# Tuning a minibinder against a DUF4326 protein

The target was a DUF4326 domain-containing protein from Hyphomicrobiales.

Target sequence: MTKPVRLQLSRSKGFDLQAASRAANGLPAVNVARPTLFGNPFIHHDPAAAVEAYRRHCEGGTKVFEMGPGKLQFAQNVHRNSLHHAWSEWLRTEGLPALRGKNLACWCKPEVPCHADVLLELANRPQCDEMK

Starting binder: SEKERMRRRLRRLVRELERLEHAIMDLGADDEESEDLMDKAYEYYRVLALAAKYGSLEEMREIFREYRRKVRDLRREVRRYVRRKRRQ

This is the structural model for those sequences.
């Protein structure tokens, strides 16, 4: 019904995320900014590149290389095999279900690509029930 | 159990990292140094939080030994940064 949207967090005194979310479209909100586990660990001078790395990480859990001075760095410690797979499993089984139907908030300016855009898409995607 | 005791130790480090990030954010700084400190804090946060949630006892022990020092060093860096910014 109501389409979930991205919201921008504010440091202004009196900012109330849930009130802002209700005013926007009546939906509740979830903060997906750091330091939540939803945060984007990839660092790059081009935000679109950082968001693309985030998408690949969400969808396949695949390793992403460091790419020079603008560092598309998924820190080597996150690539410990067991922890990498654990994050992907958490996202699929707990993270994305918790976000479905909710507005997602982060600090990014509205015109800048943000990992919240990826989460909005993934959390609200129609599911195929072909599981065995 | 030993595993649950180690989880609690990891979670204490997680909470310390949250406090360090909030301390930087409260300054409203957006310079390169603040970004570097925030990135370190979040990197450590993800490793510690995932280890506490999903790690084997051996993995948690290894991560705790390594990251206790990392978090301590980062706390010193953040405190130094905060004091310097307050003088400006």
């Amino acid at each position: 019904m109501t389409k979930p949207v991205r919201l921008q967090l504010s440091r202004s005194k009196g900012f109330d995320l849930q009130a802002a979310s209700r005013a926007a479209n009546g939906l509740p909100a979830v903060n997906v900014a750091r330091p939540t586990l939803f945060g984007n660990p990839f660092i790059h001078h081009d935000p679109a590149a950082a968001v693309e790395a985030y998408r690949r990480h969400c969808e396949g859990g695949t390793k992403v290389f460091e790419m020079g001075p603008g560092k598309l760095q998924f820190a080597q410690n996150v690539h410990r095999n067991s922890l990498h797979h654990a994050w992907s499993e958490w996202l699929r089984t707990e993270g994305l279900p918790a976000l479905r139907g909710k507005n997602l908030a982060c600090w990014c300016k509205p015109e800048v690509p943000c990992h919240a855009d990826v989460l909005l898409e993934l959390a609200n995607r129609p599911q195929c029930d072909e599981m065995k | 159990s030993e595993k649950e005791r180690m989880r609690r130790r990891l979670r204490r480090l997680v909470r310390e990292l949250e406090r360090l990030e909030h301390a930087i954010m409260d300054l409203g700084a957006d310079d390169e140094e603040s970004e570097d400190l925030m990135d370190k804090a979040y990197e450590y946060y993800r490793v510690l939080a995932l280890a506490a949630k999903y790690g084997s006892l051996e993995e948690m022990r290894e991560i705790f030994r390594e990251y206790r020092r990392k978090v301590r060093d980062l706390r010193r860096e953040v405190r130094r940064y905060v004091r310097r910014k307050r003088r400006q």

Binding was never measured, and every structure and outcome below is a computed prediction.

## K53R

According to the prediction, K53R made the binder no better or worse at holding the target. Lys53, on the binder's second helix, lay against the target's Trp90 and formed a salt bridge with its Glu94. Arginine, also long and positively charged, did both jobs. The starting binder remained the working design.

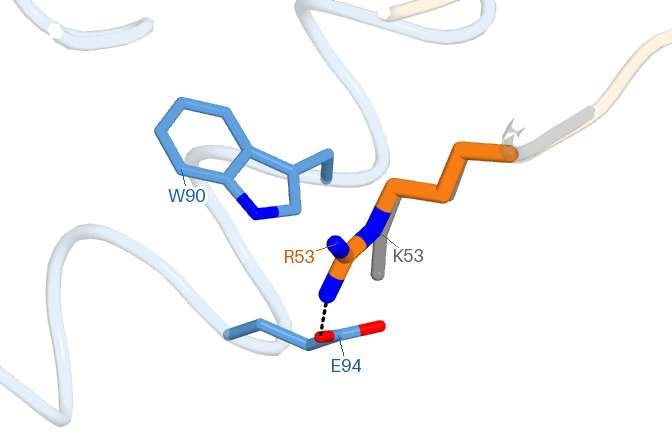
K53R beside the target's Trp90 and Glu94, with the old side chain gray, the new one orange and target residues blue. In every panel, a dashed line is a polar contact in that particular model; the discussion ignores those that don't recur across predictions.

## Y45M

The predicted effect of Y45M was weaker binding. Tyr45, also on the second helix, rested on the target's loop at Pro35, Thr36 and Leu37 and hydrogen-bonded to the Pro35 backbone. The methionine variant could not be placed reliably and was dropped. A flexible chain may be a poor substitute for a flat ring here.

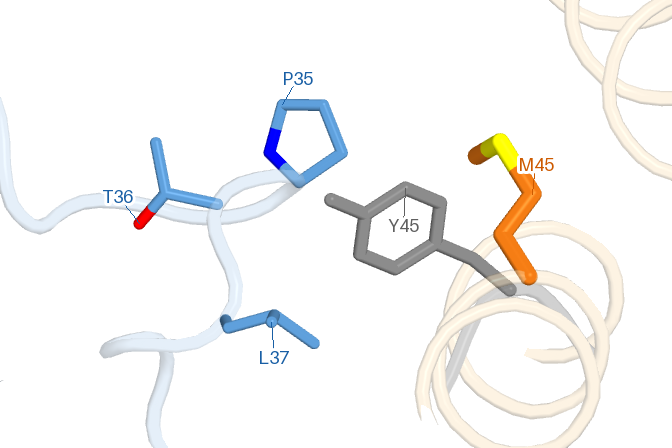
Y45M with the target's Pro35, Thr36 and Leu37.

## Y42W

Introducing Y42W was expected to weaken binding. One helical turn earlier, Tyr42 nestled among the target's Arg34, Pro35, Gly39 and Pro41, hydrogen-bonding to the backbone of Thr36 and Gly39. Tryptophan is bulkier and lacks the hydroxyl, which may explain why no dependable binding arrangement emerged. Tyrosine stayed.

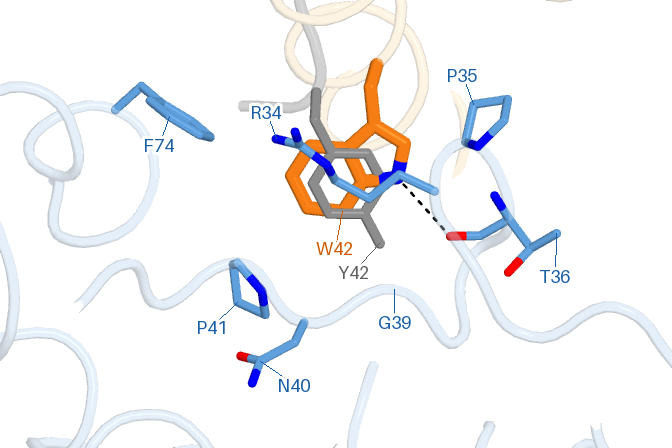
Y42W with the target's Arg34, Pro35, Thr36, Gly39, Asn40, Pro41 and Phe74.

## L50F

With L50F in place, the modelled binder underperformed the working design. Leu50, further along the second helix, sat in a hydrophobic patch formed by the target's Leu37, Leu83 and Trp87. Phenylalanine left the docking uncertain, perhaps because its rigid ring was too large for the space. Leucine was retained.

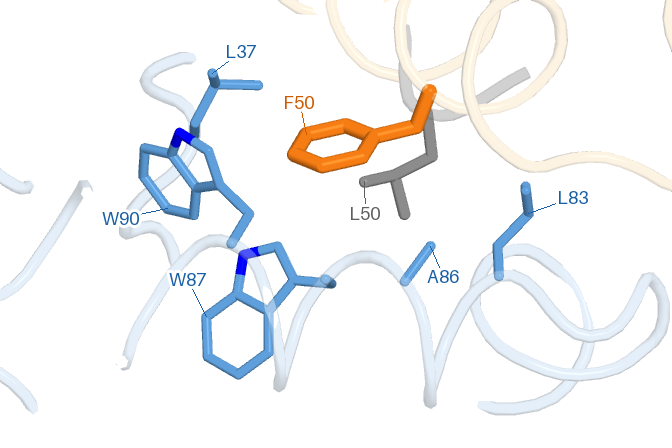
L50F among the target's Leu37, Leu83, Ala86, Trp87 and Trp90.

## Y42N

The computed verdict on Y42N was unfavorable, and the binder's position again became uncertain. Asparagine can form hydrogen bonds, but is probably too short to fill the target loop around Pro35 and Gly39. With both a larger and a smaller residue faring worse, tyrosine's particular shape and reach seemed to matter, and it stayed.

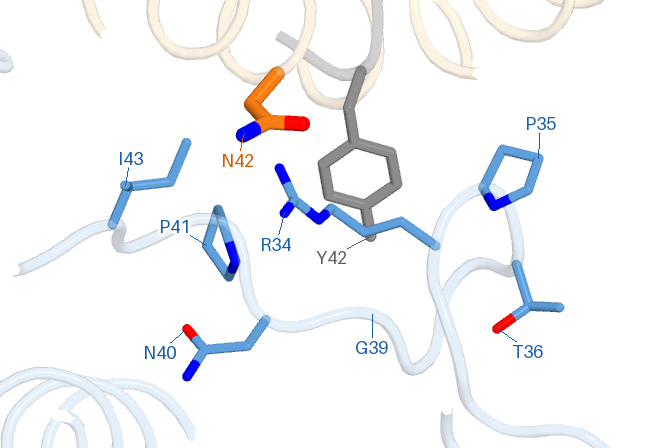
Y42N with the target's Arg34, Pro35, Thr36, Gly39, Asn40, Pro41 and Ile43.

## E62T

For the E62T variant, predicted affinity held steady. Glu62, on the binder's third helix, only grazed the target's Arg80, and threonine made no lasting contact. There was apparently little to lose at this stage, and the working design was unchanged.

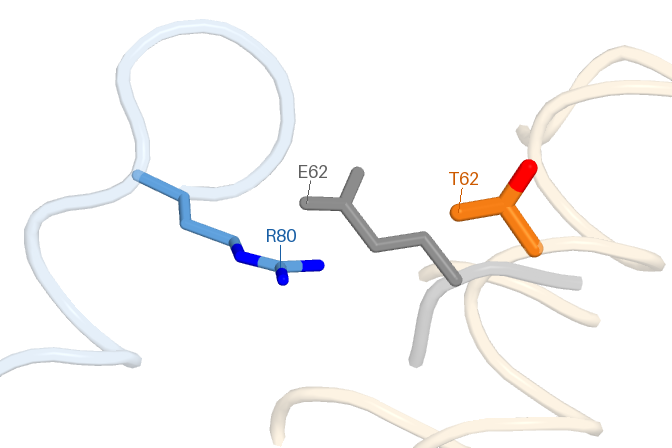
E62T near the target's Arg80.

## G55F

G55F made the binder far better at holding the target, according to the prediction. Gly55, in the loop after the second helix, had no consistent partner. Phenylalanine reached the target's His79, Ser82 and Leu83, plausibly burying surface that glycine had left uncovered.

Other binder residues gained contacts too: Leu50 met the target's Ala86, Tyr54 hydrogen-bonded to Glu94, and Glu62 hydrogen-bonded to His79. This variant became the working design.

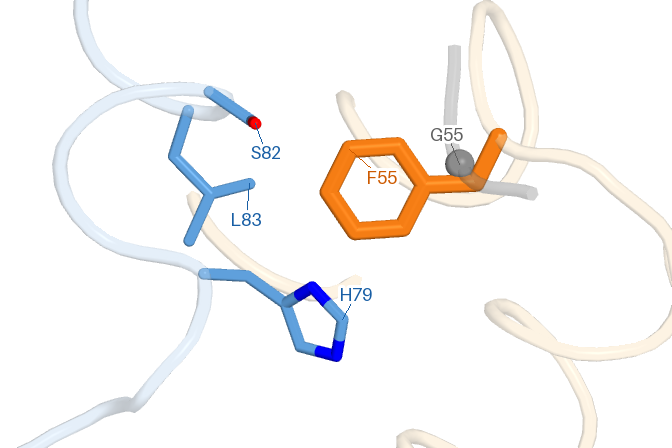
G55F with the target's His79, Ser82 and Leu83.

## E62R

E62R was predicted to weaken binding. Arginine merely brushed the target's His79, giving up glutamate's hydrogen bond, although the binder's His22 picked up a contact with the target's Pro35. Losing that bond may have been the cost, since it had not yet formed when threonine was tolerated here. Glutamate stayed.

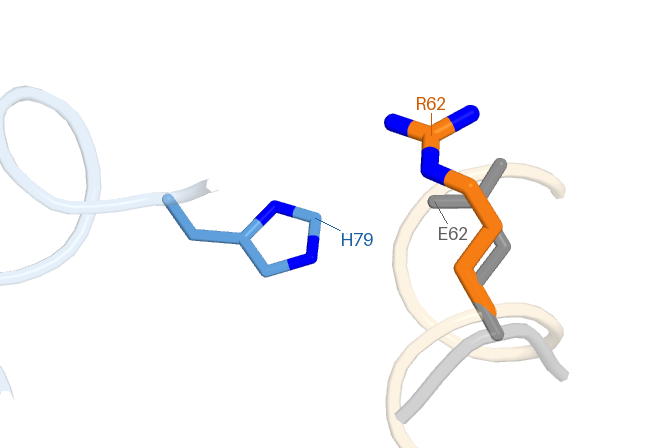
E62R beside the target's His79.

## H22R

With H22R introduced, binding was expected to stay about the same. Neither residue at this first-helix position engaged the target consistently. Contacts shifted elsewhere: among other changes, the binder's Glu21 met the target's Pro35, while Tyr42 lost touch with Pro41. The replacement was not adopted.

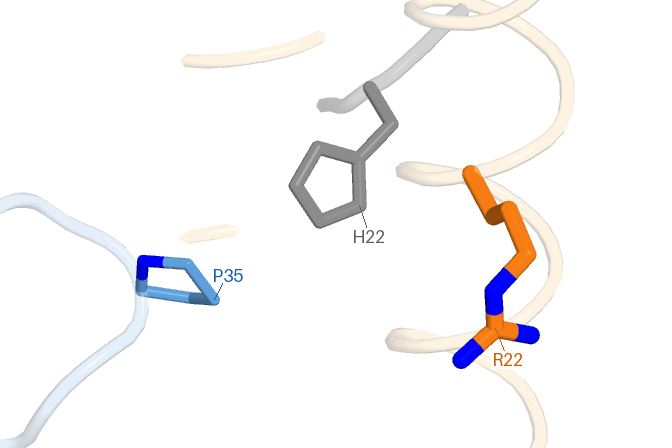
H22R near the target's Pro35.

## E43L

Carrying E43L, the binder matched the working design in the prediction. Glu43, on the second helix, leaned against the target's Phe74, and leucine touched both Phe74 and Pro41. The binder's Tyr54, meanwhile, lost its hydrogen bond to the target's Glu94. Extra hydrophobic contact brought no net benefit, so glutamate remained.

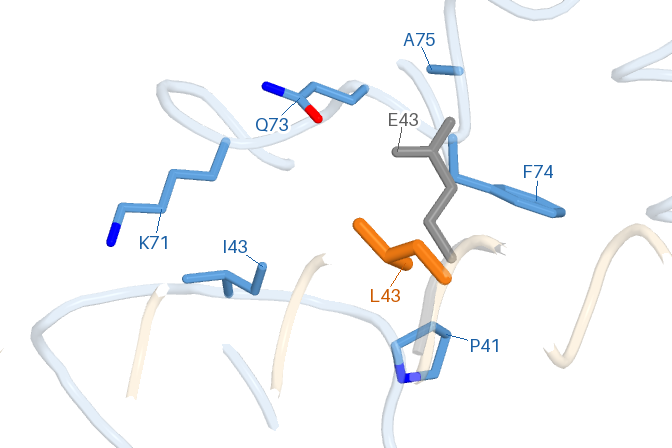
E43L with the target's Pro41, Ile43, Lys71, Gln73, Phe74 and Ala75.

## E66T

The computed effect of E66T was neutral. Glu66, on the third helix, had formed a salt bridge with the target's Arg80 in the starting binder, but had no regular partner in the working design. Threonine found none either and was not kept.

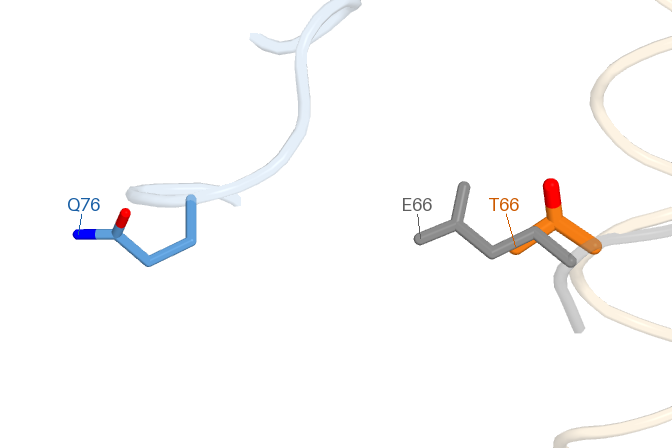
E66T near the target's Gln76.

## Y45P

Predicted affinity fell sharply for the Y45P variant. Proline kept none of tyrosine's contacts with the target's Pro35, Thr36 and Leu37, and the binder's Tyr42 lost its hydrogen bond to the Thr36 backbone. Proline lacks a backbone NH and tends to kink helices, so it probably disturbed the second helix as well as removing the aromatic ring. It was discarded.

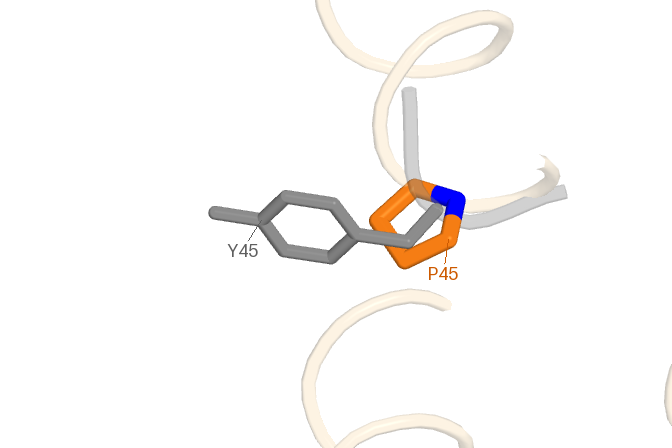
Y45P, with the old binder laid onto the new pose.

## R46V

The prediction had R46V making the binder worse at holding the target. Arg46, midway along the second helix, lay against the target's Pro41 and Trp87 and hydrogen-bonded to His57. Valine touched Leu37, Phe74 and Trp87, but lost Pro41 and cannot hydrogen-bond through its side chain. Hydrophobic contact alone seemed insufficient, and arginine stayed.

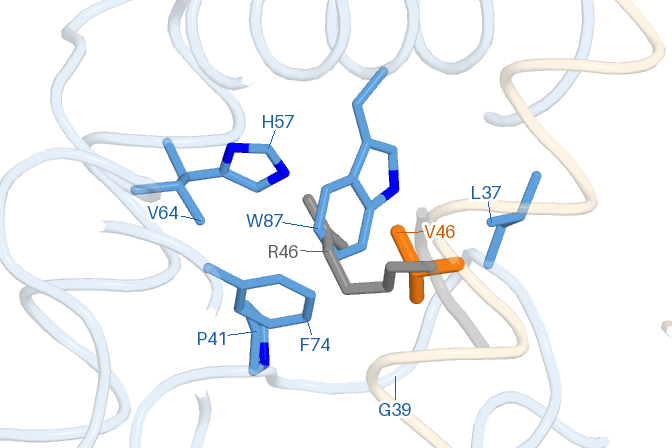
R46V with the target's Leu37, Gly39, Pro41, His57, Val64, Phe74 and Trp87.

## R46K

The computed result of R46K was weaker binding. Lysine touched the target's Leu37 and hydrogen-bonded to the Gly39 backbone, but gave up Pro41, Trp87 and His57. Keeping the charge was thus not enough. Together with valine, this suggested a need for arginine's reach and broad, hydrogen-bonding guanidinium group, so the working design stood.

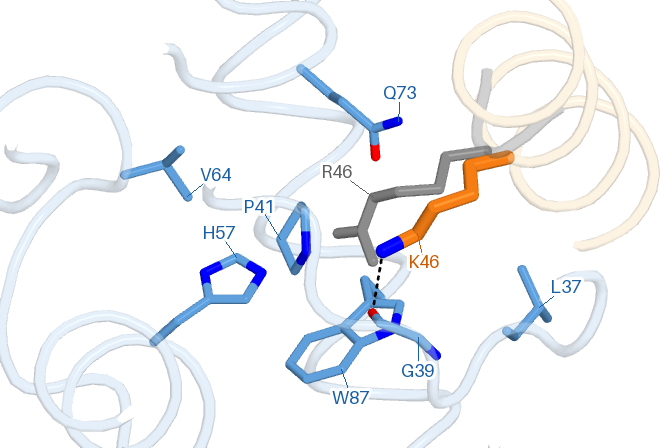
R46K with the target's Leu37, Gly39, Pro41, His57, Val64, Gln73 and Trp87.

## F55L

Introducing F55L was expected to weaken binding. Leucine in the binder's loop still met the target's Ser82 and Leu83, but no longer His79. A new contact between the binder's Met25 and the target's Arg11 did not compensate. Phenylalanine was kept, its advantage probably being a ring large enough to span the patch.

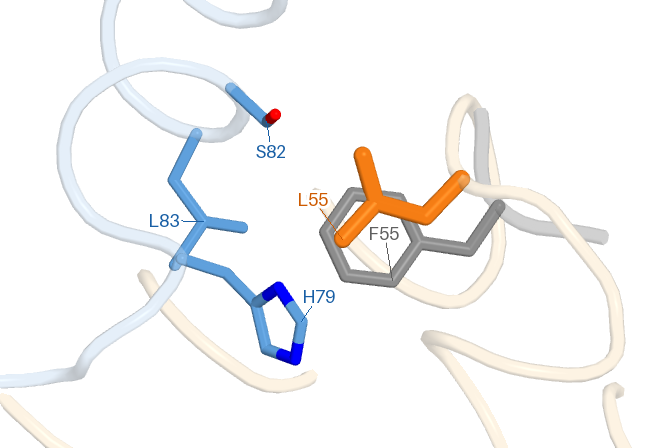
F55L with the target's His79, Ser82 and Leu83.

## E21Y

With E21Y in place, the modelled binder outperformed the working design. Glu21, on the first helix, had only skimmed the target's Arg34 and Pro35, whereas tyrosine settled against both. Aromatic rings pair well with arginine and proline, which may explain the gain.

The binder's Tyr54 lost its hydrogen bond to the target's Glu94, suggesting that this bond was dispensable. E21Y joined G55F in the working design.

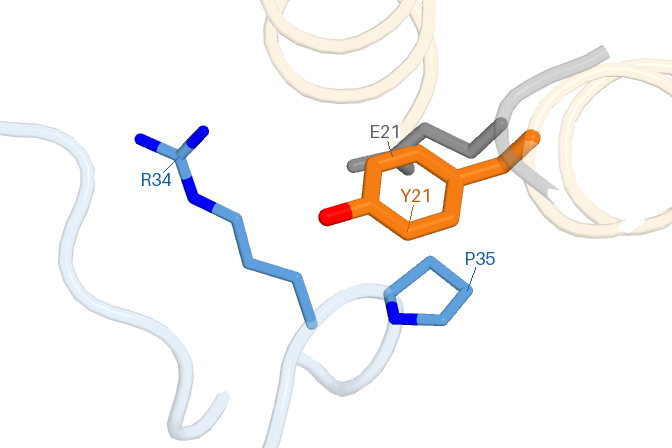
E21Y with the target's Arg34 and Pro35.

## Y54R

Y54R came out neutral for predicted binding. Tyr54, at the end of the second helix, rested on the target's Ala86, Glu89 and Trp90. Arginine kept Ala86 and Trp90 and formed salt bridges with Glu89 and Glu94. However, the binder's Lys53 lost its own bridge to Glu94 while gaining contact with the target's Leu37. The exchanges may have cancelled out, and tyrosine remained.

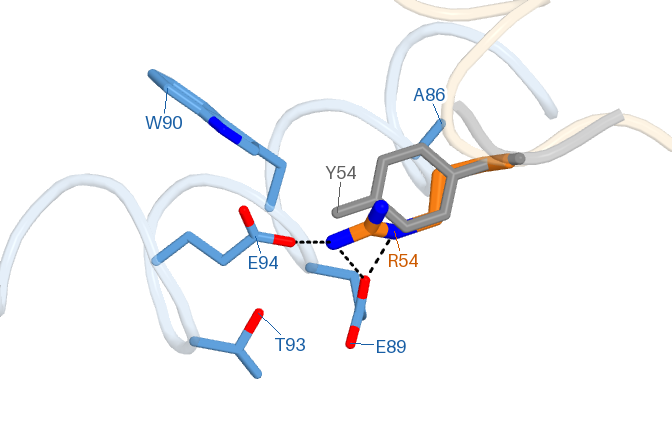
Y54R with the target's Ala86, Glu89, Trp90, Thr93 and Glu94.

## Y45F

For the Y45F variant, computed affinity held steady. Phenylalanine lost the hydrogen bond to the target's Pro35 backbone but still covered Pro35, Thr36 and Leu37. Elsewhere, the binder's Asp26 gained a salt bridge with the target's Arg11. Set beside methionine and proline, this suggested that the ring mattered more than the hydroxyl. The replacement was not carried forward.

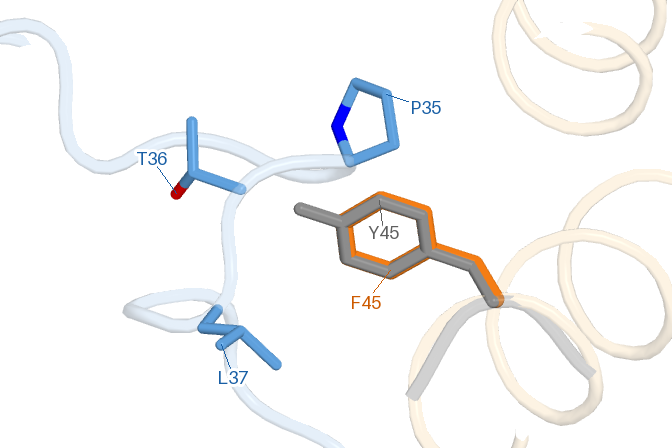
Y45F with the target's Pro35, Thr36 and Leu37.

## The final design

The best design overall combined G55F and E21Y. It was predicted to bind far better than the starting binder, with a confidently modelled interface.

Final binder: SEKERMRRRLRRLVRELERLYHAIMDLGADDEESEDLMDKAYEYYRVLALAAKYFSLEEMREIFREYRRKVRDLRREVRRYVRRKRRQ

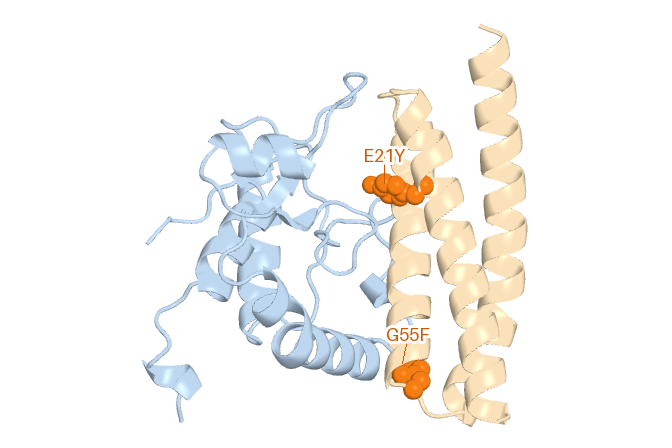
The whole final complex, with the target pale blue, the binder pale orange and side chains that differ from the start as orange spheres.

## What this target wants from a binder

The predictions favored aromatic rings against the target's loop from Arg34 to Pro41: tyrosine at binder positions 21 and 42, and tyrosine or phenylalanine at 45. They also favored arginine at 46, which lay against the target's Pro41 and Trp87, though its hydrogen-bond partners shifted from His57 to the Leu37 and Gly39 backbone in the final model.

Against the target's helical surface, they favored leucine at binder position 50 and phenylalanine at 55, the latter covering His79, Ser82 and Leu83 and giving the largest gain. Glutamate at 62 supplied a hydrogen bond to the target's His79. Lysine or arginine served at 53, and tyrosine or arginine at 54, while the replacements at 22, 43 and 66 made little difference.

The predictions argued against tryptophan or asparagine at binder position 42, methionine and especially proline at 45, valine or lysine at 46, phenylalanine at 50, a smaller side chain at 55, and arginine at 62. Added bulk appeared to help where target surface was underused, but not where a side chain already fitted closely.